# A helical minibinder against a bacterial nucleotidyl transferase domain

The starting design was an 86-residue minibinder that laid its first helix along a helix of the target, a bacterial polymerase nucleotidyl transferase domain-containing protein.

Target: MFMPDTLTILRELKQLLQTHFHDDIQDVVLFGSQAAGSARKDSDYDVLIILNKDNYDWKYREHICHLIYELEIEYDILIDMHIISTYELAHTLRGAQPIFINAIRQGIYA

Starting design: KKLSREEKIRLMKIKISYFKRLVANFPEEIIAEAGGDPEIENLLYLFVSALQRVGERLEEMSDEEAERNLKFLEELYRKIFGEDDQ

Modelled complex:
């Protein structure tokens, strides 16, 4: 079997990120059509990464992008990555955007 | 190895998507970090421009043309971001 199920991939992503970033990685959440079961073949995986870290720079984000790329190659998938911190969720207008609210309330958690 | 054309295109799409995520999400930070080096700023401009062109035309390209363009993108990436992890 070349392709594990979606939840297995999601858990593997969380484990990979936590190996490199430890407790900075609070949650990894699948949302959108893959989470709703309405995805067509070859649909992107919409993934929200919730960080316990407020002050991440572009090198930190680049490292996450690279690890996701490794997983994308391994499983032949495309991941539409979104990153938000717990601080942003609690205190900023960005955290109030529907994409994050809906992902958190309705998504599948790793 | 023994990749079909469809598999090759798919892998290239994944790499292009990765490059786009690198530059689209934090261009101000990249520019600021490179602000003391106009060569890096020029390379970033070329990289963003080439990414757009290749992404729009990838499926129309021959395998050889796509490979040449991807190698060019990889070279720019290395010059901008460094090839190695320190």
């Amino acid at each position: 079997m070349f392709m594990p199920d979606t939840l297995t991939i999601l858990r593997e992503l969380k484990q990979l990120l936590q190996t490199h970033f430890h407790d900075d990685i609070q949650d990894v959440v699948l949302f959108g059509s893959q989470a709703a079961g309405s995805a067509r073949k070859d649909s992107d995986y919409d993934v929200l990464i919730i960080l316990n870290k407020d002050n991440y720079d572009w090198k930190y984000r680049e490292h996450i992008c690279h690890l996701i790329y490794e997983l994308e190659i391994e499983y032949d998938i495309l991941i539409d990555m979104h990153i938000i911190s717990t601080y942003e969720l609690a205190h900023t207008l960005r955290g109030a955007q529907p994409i994050f609210i809906n992902a958190i309330r309705q998504g599948i958690y790793a | 190895k023994k990749l079909s054309r469809e598999e090759k295109i798919r892998l290239m799409k994944i790499k292009i998507s990765y490059f786009k995520r690198l530059v689209a999400n934090f261009p101000e930070e990249i520019i600021a970090e490179a602000g003391g080096d106009p060569e890096i700023e020029n390379l970033l401009y070329l990289f963003v421009s080439a990414l757009q062109r290749v992404g729009e035309r990838l499926e129309e390209m021959s395998d050889e043309e796509a490979e040449r363009n991807l190698k060019f993108l990889e070279e720019l990436y290395r010059k901008i971001f460094g090839e190695d992890d320190q």

Every structure and every change in binding here came from a computer model, and none was measured.

On the binder's helix 1, R10 formed a salt bridge with target D76, and I14 nestled among target Y69, E72, I73 and L78. Binder K15 leaned on target Y69, while Y18 covered target C65, H66 and Y69. Binder R21 paired with target E72, and L22 touched target E62 and C65. Farther along, binder F26, E29, E33 and F81 gathered around the target's W58.

Each variant was built from the current lead, the best design up to that point, and compared with it. All swaps were in the binder.

## Helix 1 and the face around target Y69

We began with Y18->W and R21->D, and predicted affinity decreased sharply. The model could no longer place the binder reliably. Tryptophan may have been too bulky for the tyrosine's seat, and aspartate put a negative charge where arginine had paired with the target's acidic E72.

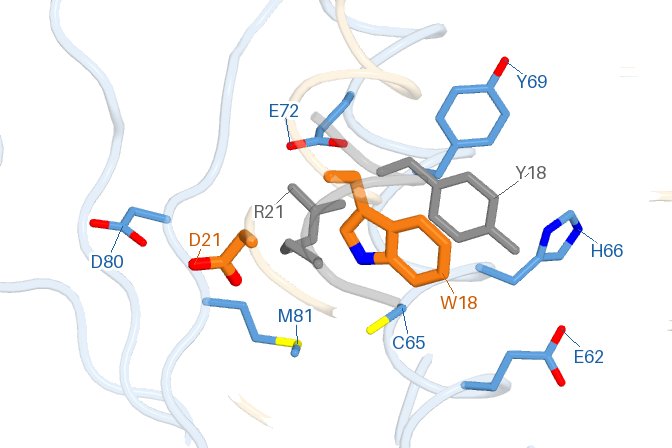
Y18->W and R21->D laid onto the earlier pose near target C65, H66, Y69 and E72, with old side chains gray, new ones orange and target residues blue. In every panel, a dashed line is a polar contact in that particular model; the text follows the consensus of the predictions, so the two can differ.

The variant with I14->V, R21->V and Y77->N came out far behind in the prediction, also without a dependable pose. Valine offered less surface than I14 and none of R21's charge, while binder Y77 had hydrogen-bonded to target E62. Any of these changes could have mattered.

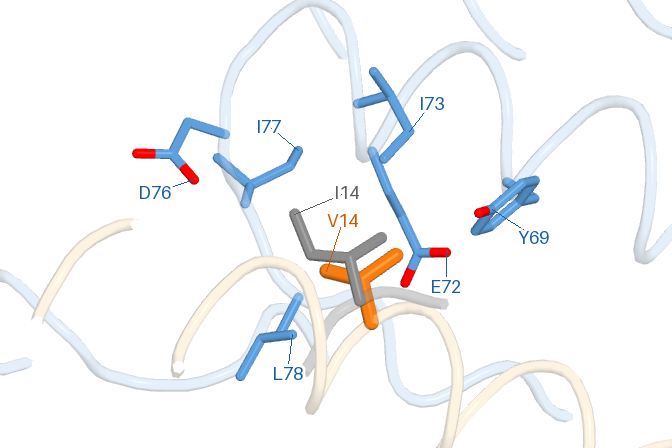
I14->V beside target Y69, E72, I73 and L78.

## The patch around target W58

F26->N with E33->D was predicted to strengthen binding. Binder F26 had rested on target W58 and R61, whereas the asparagine made no lasting contact, and binder E29 lost its hydrogen bond to the W58 backbone. The shorter D33, however, traded a hydrogen bond to W58 for packing against it and a salt bridge with target K59. That charge pair may explain the gain, though neither swap was tested alone. This became the current lead.

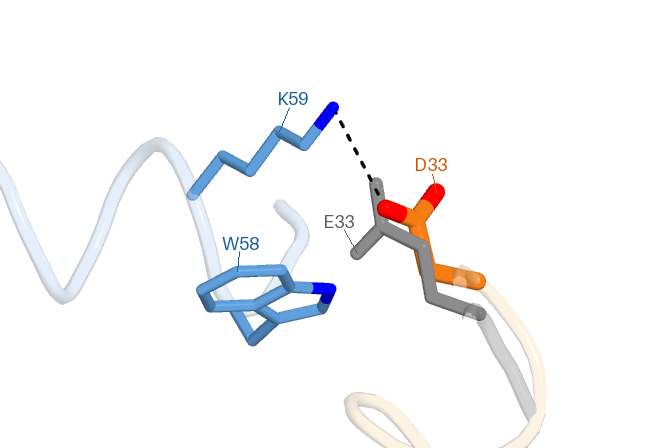
E33->D beside target W58 and K59.

K13->E and I30->L left predicted affinity about level. Binder position 13 only grazed target L78 either way, and leucine lay against target W58 as isoleucine had. Binder Y18 and R21 gained contacts while E29 and D33 lost some, perhaps cancelling out. The current lead stayed.

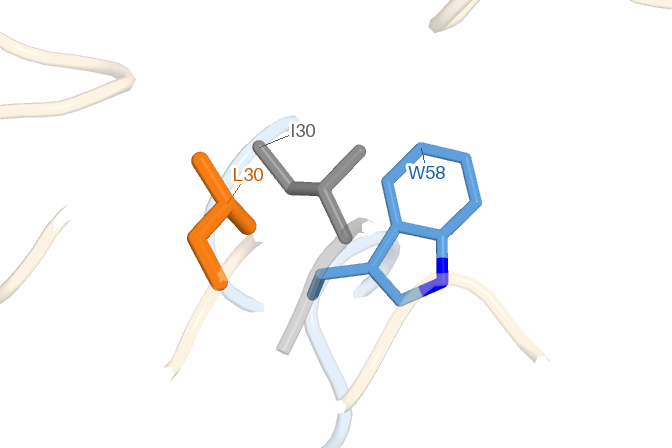
I30->L beside target W58.

## Between target W58 and D76

S17->H with Y18->I was expected to hurt badly. No reliable pose emerged. Binder S17 had only brushed target E72 and L78, so histidine may have crowded that spot, and isoleucine probably could not span target C65, H66 and Y69 as the flat tyrosine ring had.

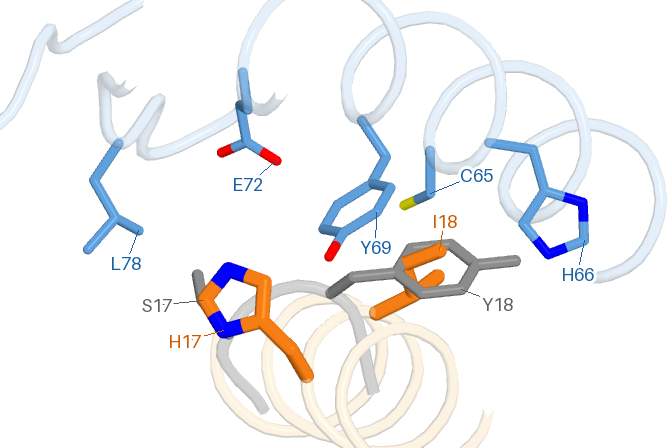
Y18->I and S17->H near target C65, H66, Y69, E72 and L78.

With R10->N, E29->V and D33->L, predicted affinity decreased steeply. The original side chains had formed salt bridges with target D76, R61 and K59, respectively. Their replacements were all neutral, which plausibly loosened both ends of the interface and left the model unsure where the binder belonged.

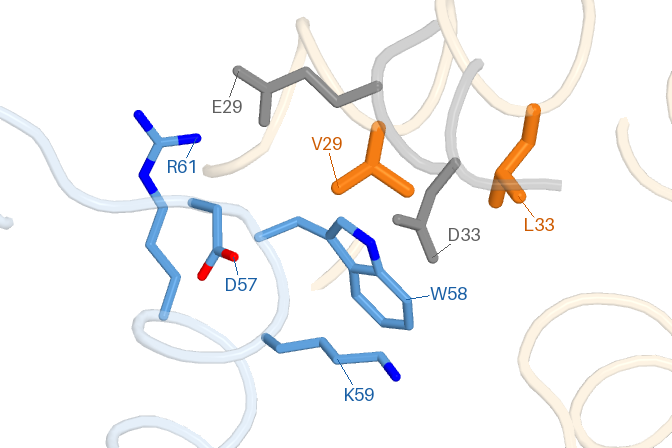
E29->V and D33->L near target W58, K59 and R61.

The combination of K15->E, R68->E and F81->M came out behind in the prediction. Binder E15 still touched target Y69, binder position 68 stayed clear of the target, and the methionine reached target E62 as well as W58. These contacts did not explain the decline, though reversing positive charges may have been unfavorable near such an acidic face.

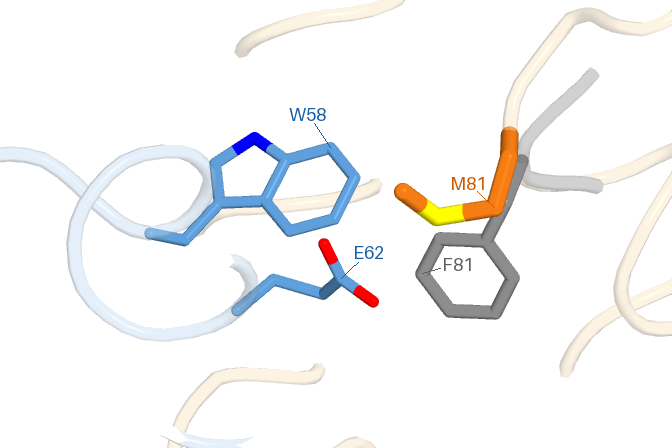
F81->M beside target W58 and E62.

R10->K and E29->I were predicted to weaken binding. Lysine preserved the salt bridge and backbone hydrogen bond with target D76 and added some packing. Isoleucine still met target W58 but could not pair with R61, and binder D33 lost its bridge to target K59. The missing charge pairs seemed the likelier cost.

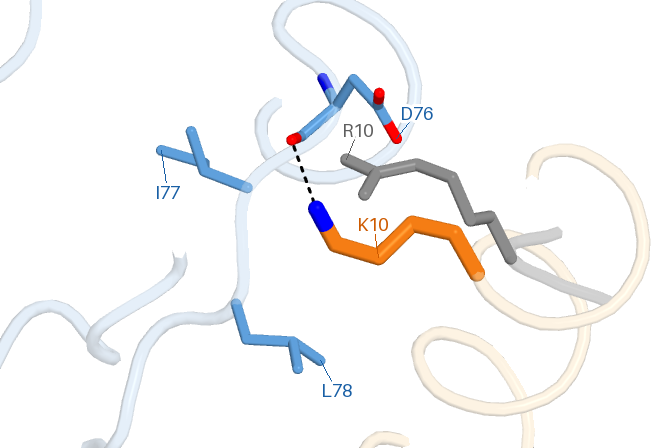
R10->K beside target D76, I77 and L78.

For L11->F with Y18->Q, the prediction was a large loss of affinity, with no trustworthy pose. Binder L11 had only skimmed target I73, and phenylalanine may not have fitted there. Glutamine, flexible and polar, was probably a poor substitute for a ring lying across the target's helix.

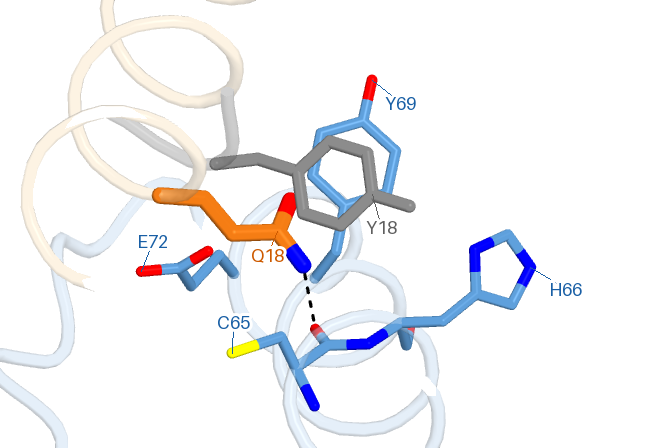
Y18->Q near target C65, H66, Y69 and E72.

E29->K together with D33->H was expected to hurt. Both acids had packed against target W58 and paired with its basic neighbors, R61 and K59. The lysine instead hydrogen-bonded to the backbone of target Y56, and the histidine made no stable contact. Modest gains by binder N26 and Y77 apparently did not compensate.

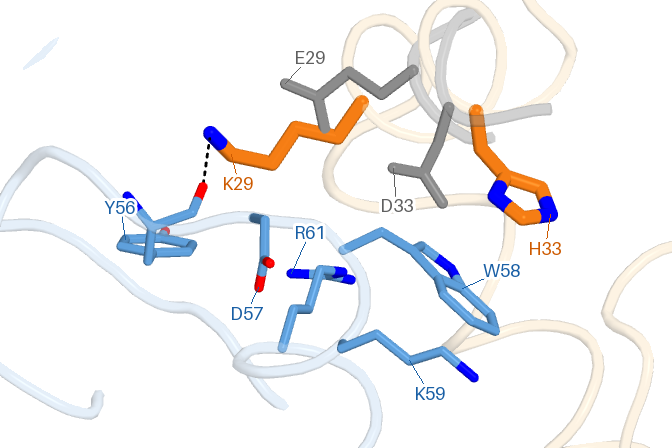
E29->K and D33->H near target Y56, W58, K59 and R61.

A variant carrying Y18->P, D33->E and F81->Y fell far behind in the prediction. The model found no convincing placement. Proline removed the ring that had covered target C65, H66 and Y69, and it can kink a helix in midcourse. That made it the natural suspect, although both other swaps altered side chains touching target W58.

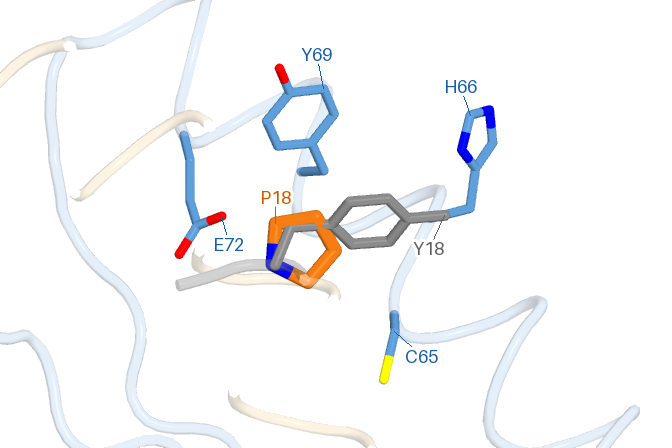
Y18->P near target C65, H66, Y69 and E72.

Predicted affinity decreased greatly with I14->V and E29->D. Each swap removed just one carbon. Valine reached the same target residues as isoleucine, though perhaps less snugly. Aspartate hardly met target W58 and lost the salt bridge to R61, which suggested that length mattered at binder position 29 as well as charge.

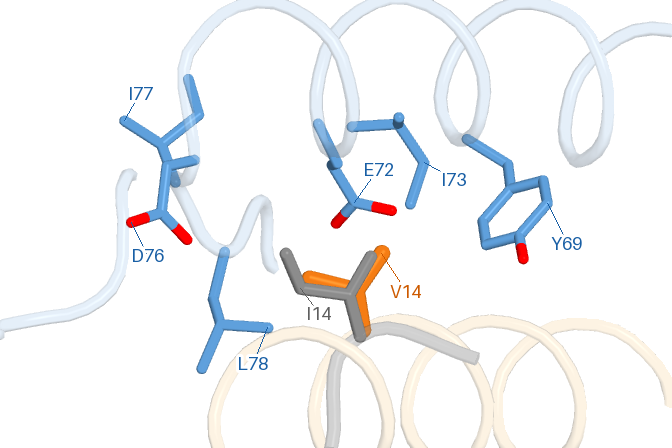
I14->V among target Y69, E72, I73 and L78.

I14->L, Y18->R and Y77->F were predicted to weaken binding severely, leaving no credible pose. Leucine changed the branching of the side chain tucked between target Y69 and L78, and arginine replaced an aromatic ring with a flexible, charged chain. Binder Y77 had only grazed target E62, so the helix 1 swaps looked more likely to be responsible.

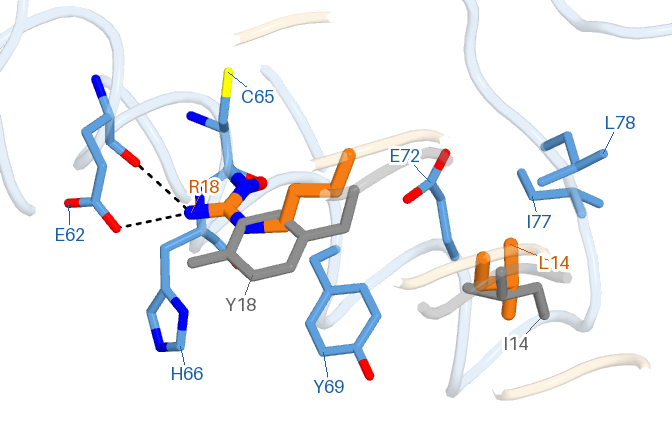
Y18->R and I14->L near target C65, H66, Y69, E72 and L78.

## Along the flanks of helix 1

K13->P with K15->R came out ahead in the prediction. Proline skimmed target L78 as lysine had, and arginine stayed against target Y69, where its flat, charged tip may have suited the ring. Binder L11 now packed against target I73, and R21 against target C65, which L22 left. Proline usually strains a helix, so a slight reseating was conceivable, but the swaps could not be separated. This variant became the current lead.

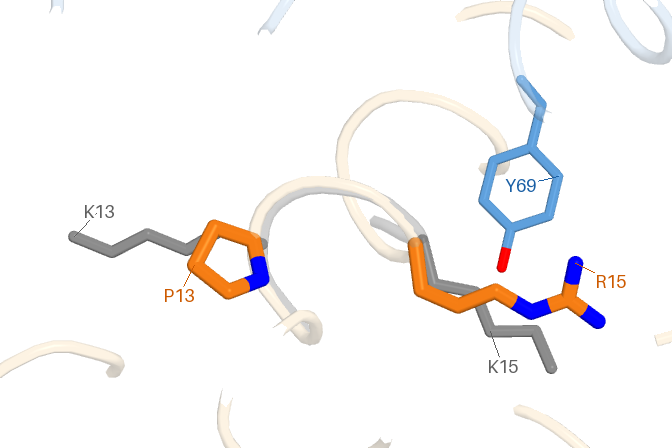
K15->R and K13->P, with target Y69.

Next came R15->E, A34->S and D84->A, which were expected to hurt greatly. Glutamate kept the packing on target Y69 and even added a hydrogen bond, while binder positions 34 and 84 had no lasting contact before or after. The contacts offered no explanation for so large a drop.

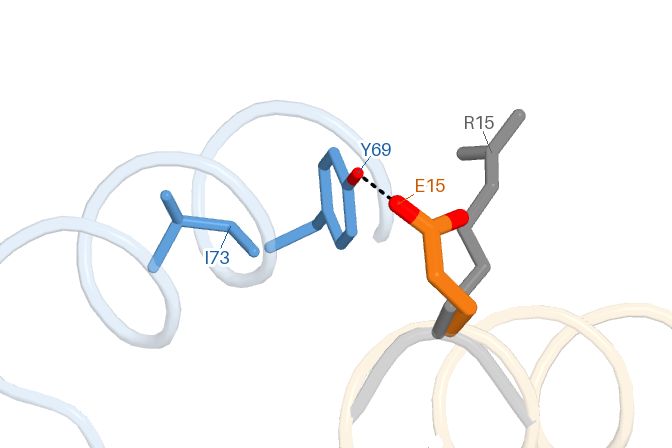
R15->E beside target Y69 and I73.

With R15->E, S17->A and N42->S, predicted affinity again decreased sharply. Binder E15 hydrogen-bonded to target Y69, alanine brushed target L78 as serine had, and binder position 42 stayed off the interface. Binder R21 lost a hydrogen bond to the backbone of target C65, which may have contributed.

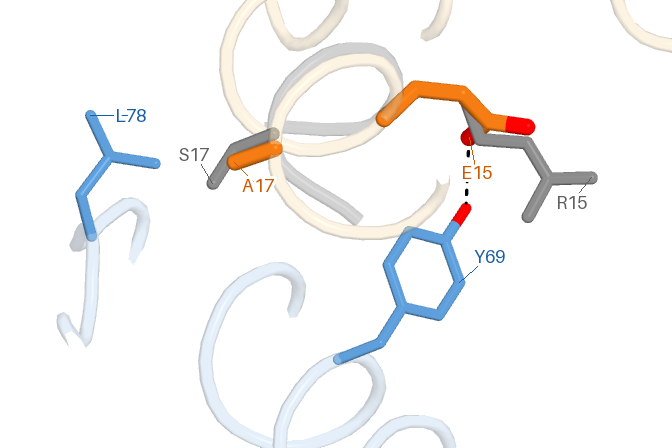
R15->E and S17->A near target Y69 and L78.

Pairing R15->E with Y77->F was predicted to weaken binding, though less drastically. Binder position 77 made no persistent contact in either form, and both E15 and Y18 gained hydrogen bonds, to target Y69 and H66 respectively. Glutamate at 15 had accompanied a loss every time, perhaps through repulsion from the target's nearby E70 and E72.

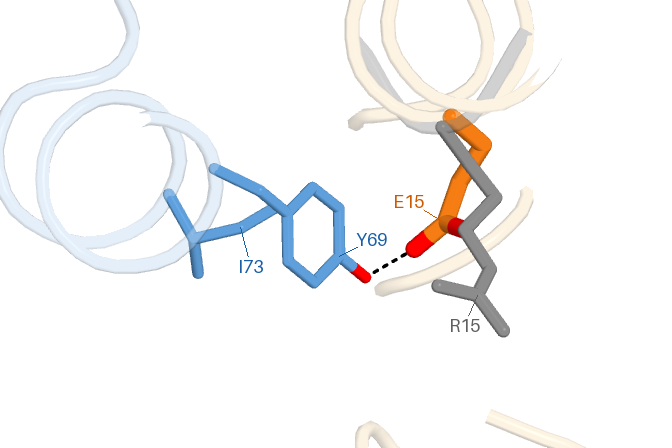
R15->E beside target Y69 and I73.

With K20->E, L22->V and F81->M, predicted affinity increased. Binder position 20 remained out of contact, and methionine lay against target W58 as phenylalanine had. The smaller V22 touched both target E62 and C65, where leucine had reached only E62. A closer fit there was plausible, but the credit belonged to the set, which was carried forward.

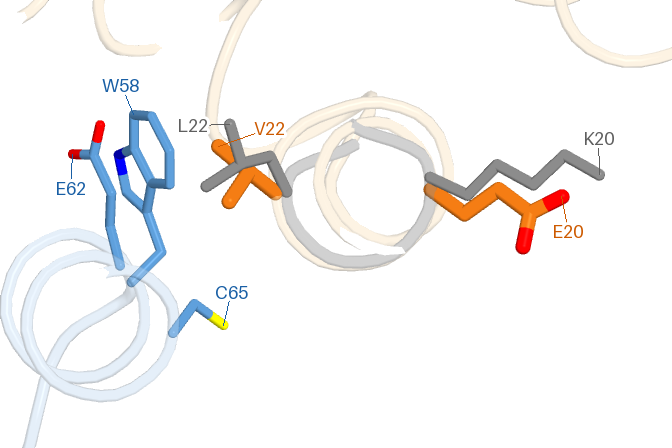
L22->V and K20->E near target W58, E62 and C65.

## What this target wants

That variant was the best overall and came out far ahead of the start in the prediction, with a confidently modelled interface. It carried K13->P, K15->R, K20->E, L22->V, F26->N, E33->D and F81->M.

Final design: KKLSREEKIRLMPIRISYFERVVANNPEEIIADAGGDPEIENLLYLFVSALQRVGERLEEMSDEEAERNLKFLEELYRKIMGEDDQ

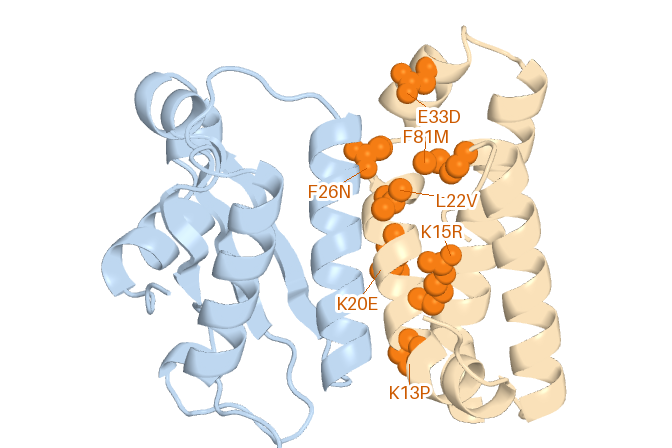
The whole final complex, with the target pale blue, the binder pale orange and side chains that differ from the start as orange spheres.

Because swaps always came in groups, the lessons rested on recurring patterns. The predictions favored a hydrophobic center on the binder's helix 1, with isoleucine at 14 against target Y69, I73 and L78, and tyrosine at 18 across target C65, H66 and Y69. Every variant that altered either fell far behind. A compact valine at binder position 22 fitted alongside.

Around that center, the predictions favored positive binder side chains: R10 for target D76, R21 for target E72, and R15 against target Y69. At the other end they favored surrounding target W58 with binder N26, E29, I30, D33 and M81, keeping a full-length glutamate at 29 and an aspartate at 33 to meet target K59.

The things to avoid, by these predictions, were reshaping binder positions 14 and 18, placing an acid at 15, removing the arginine at 21, and stripping the acids from 29 and 33.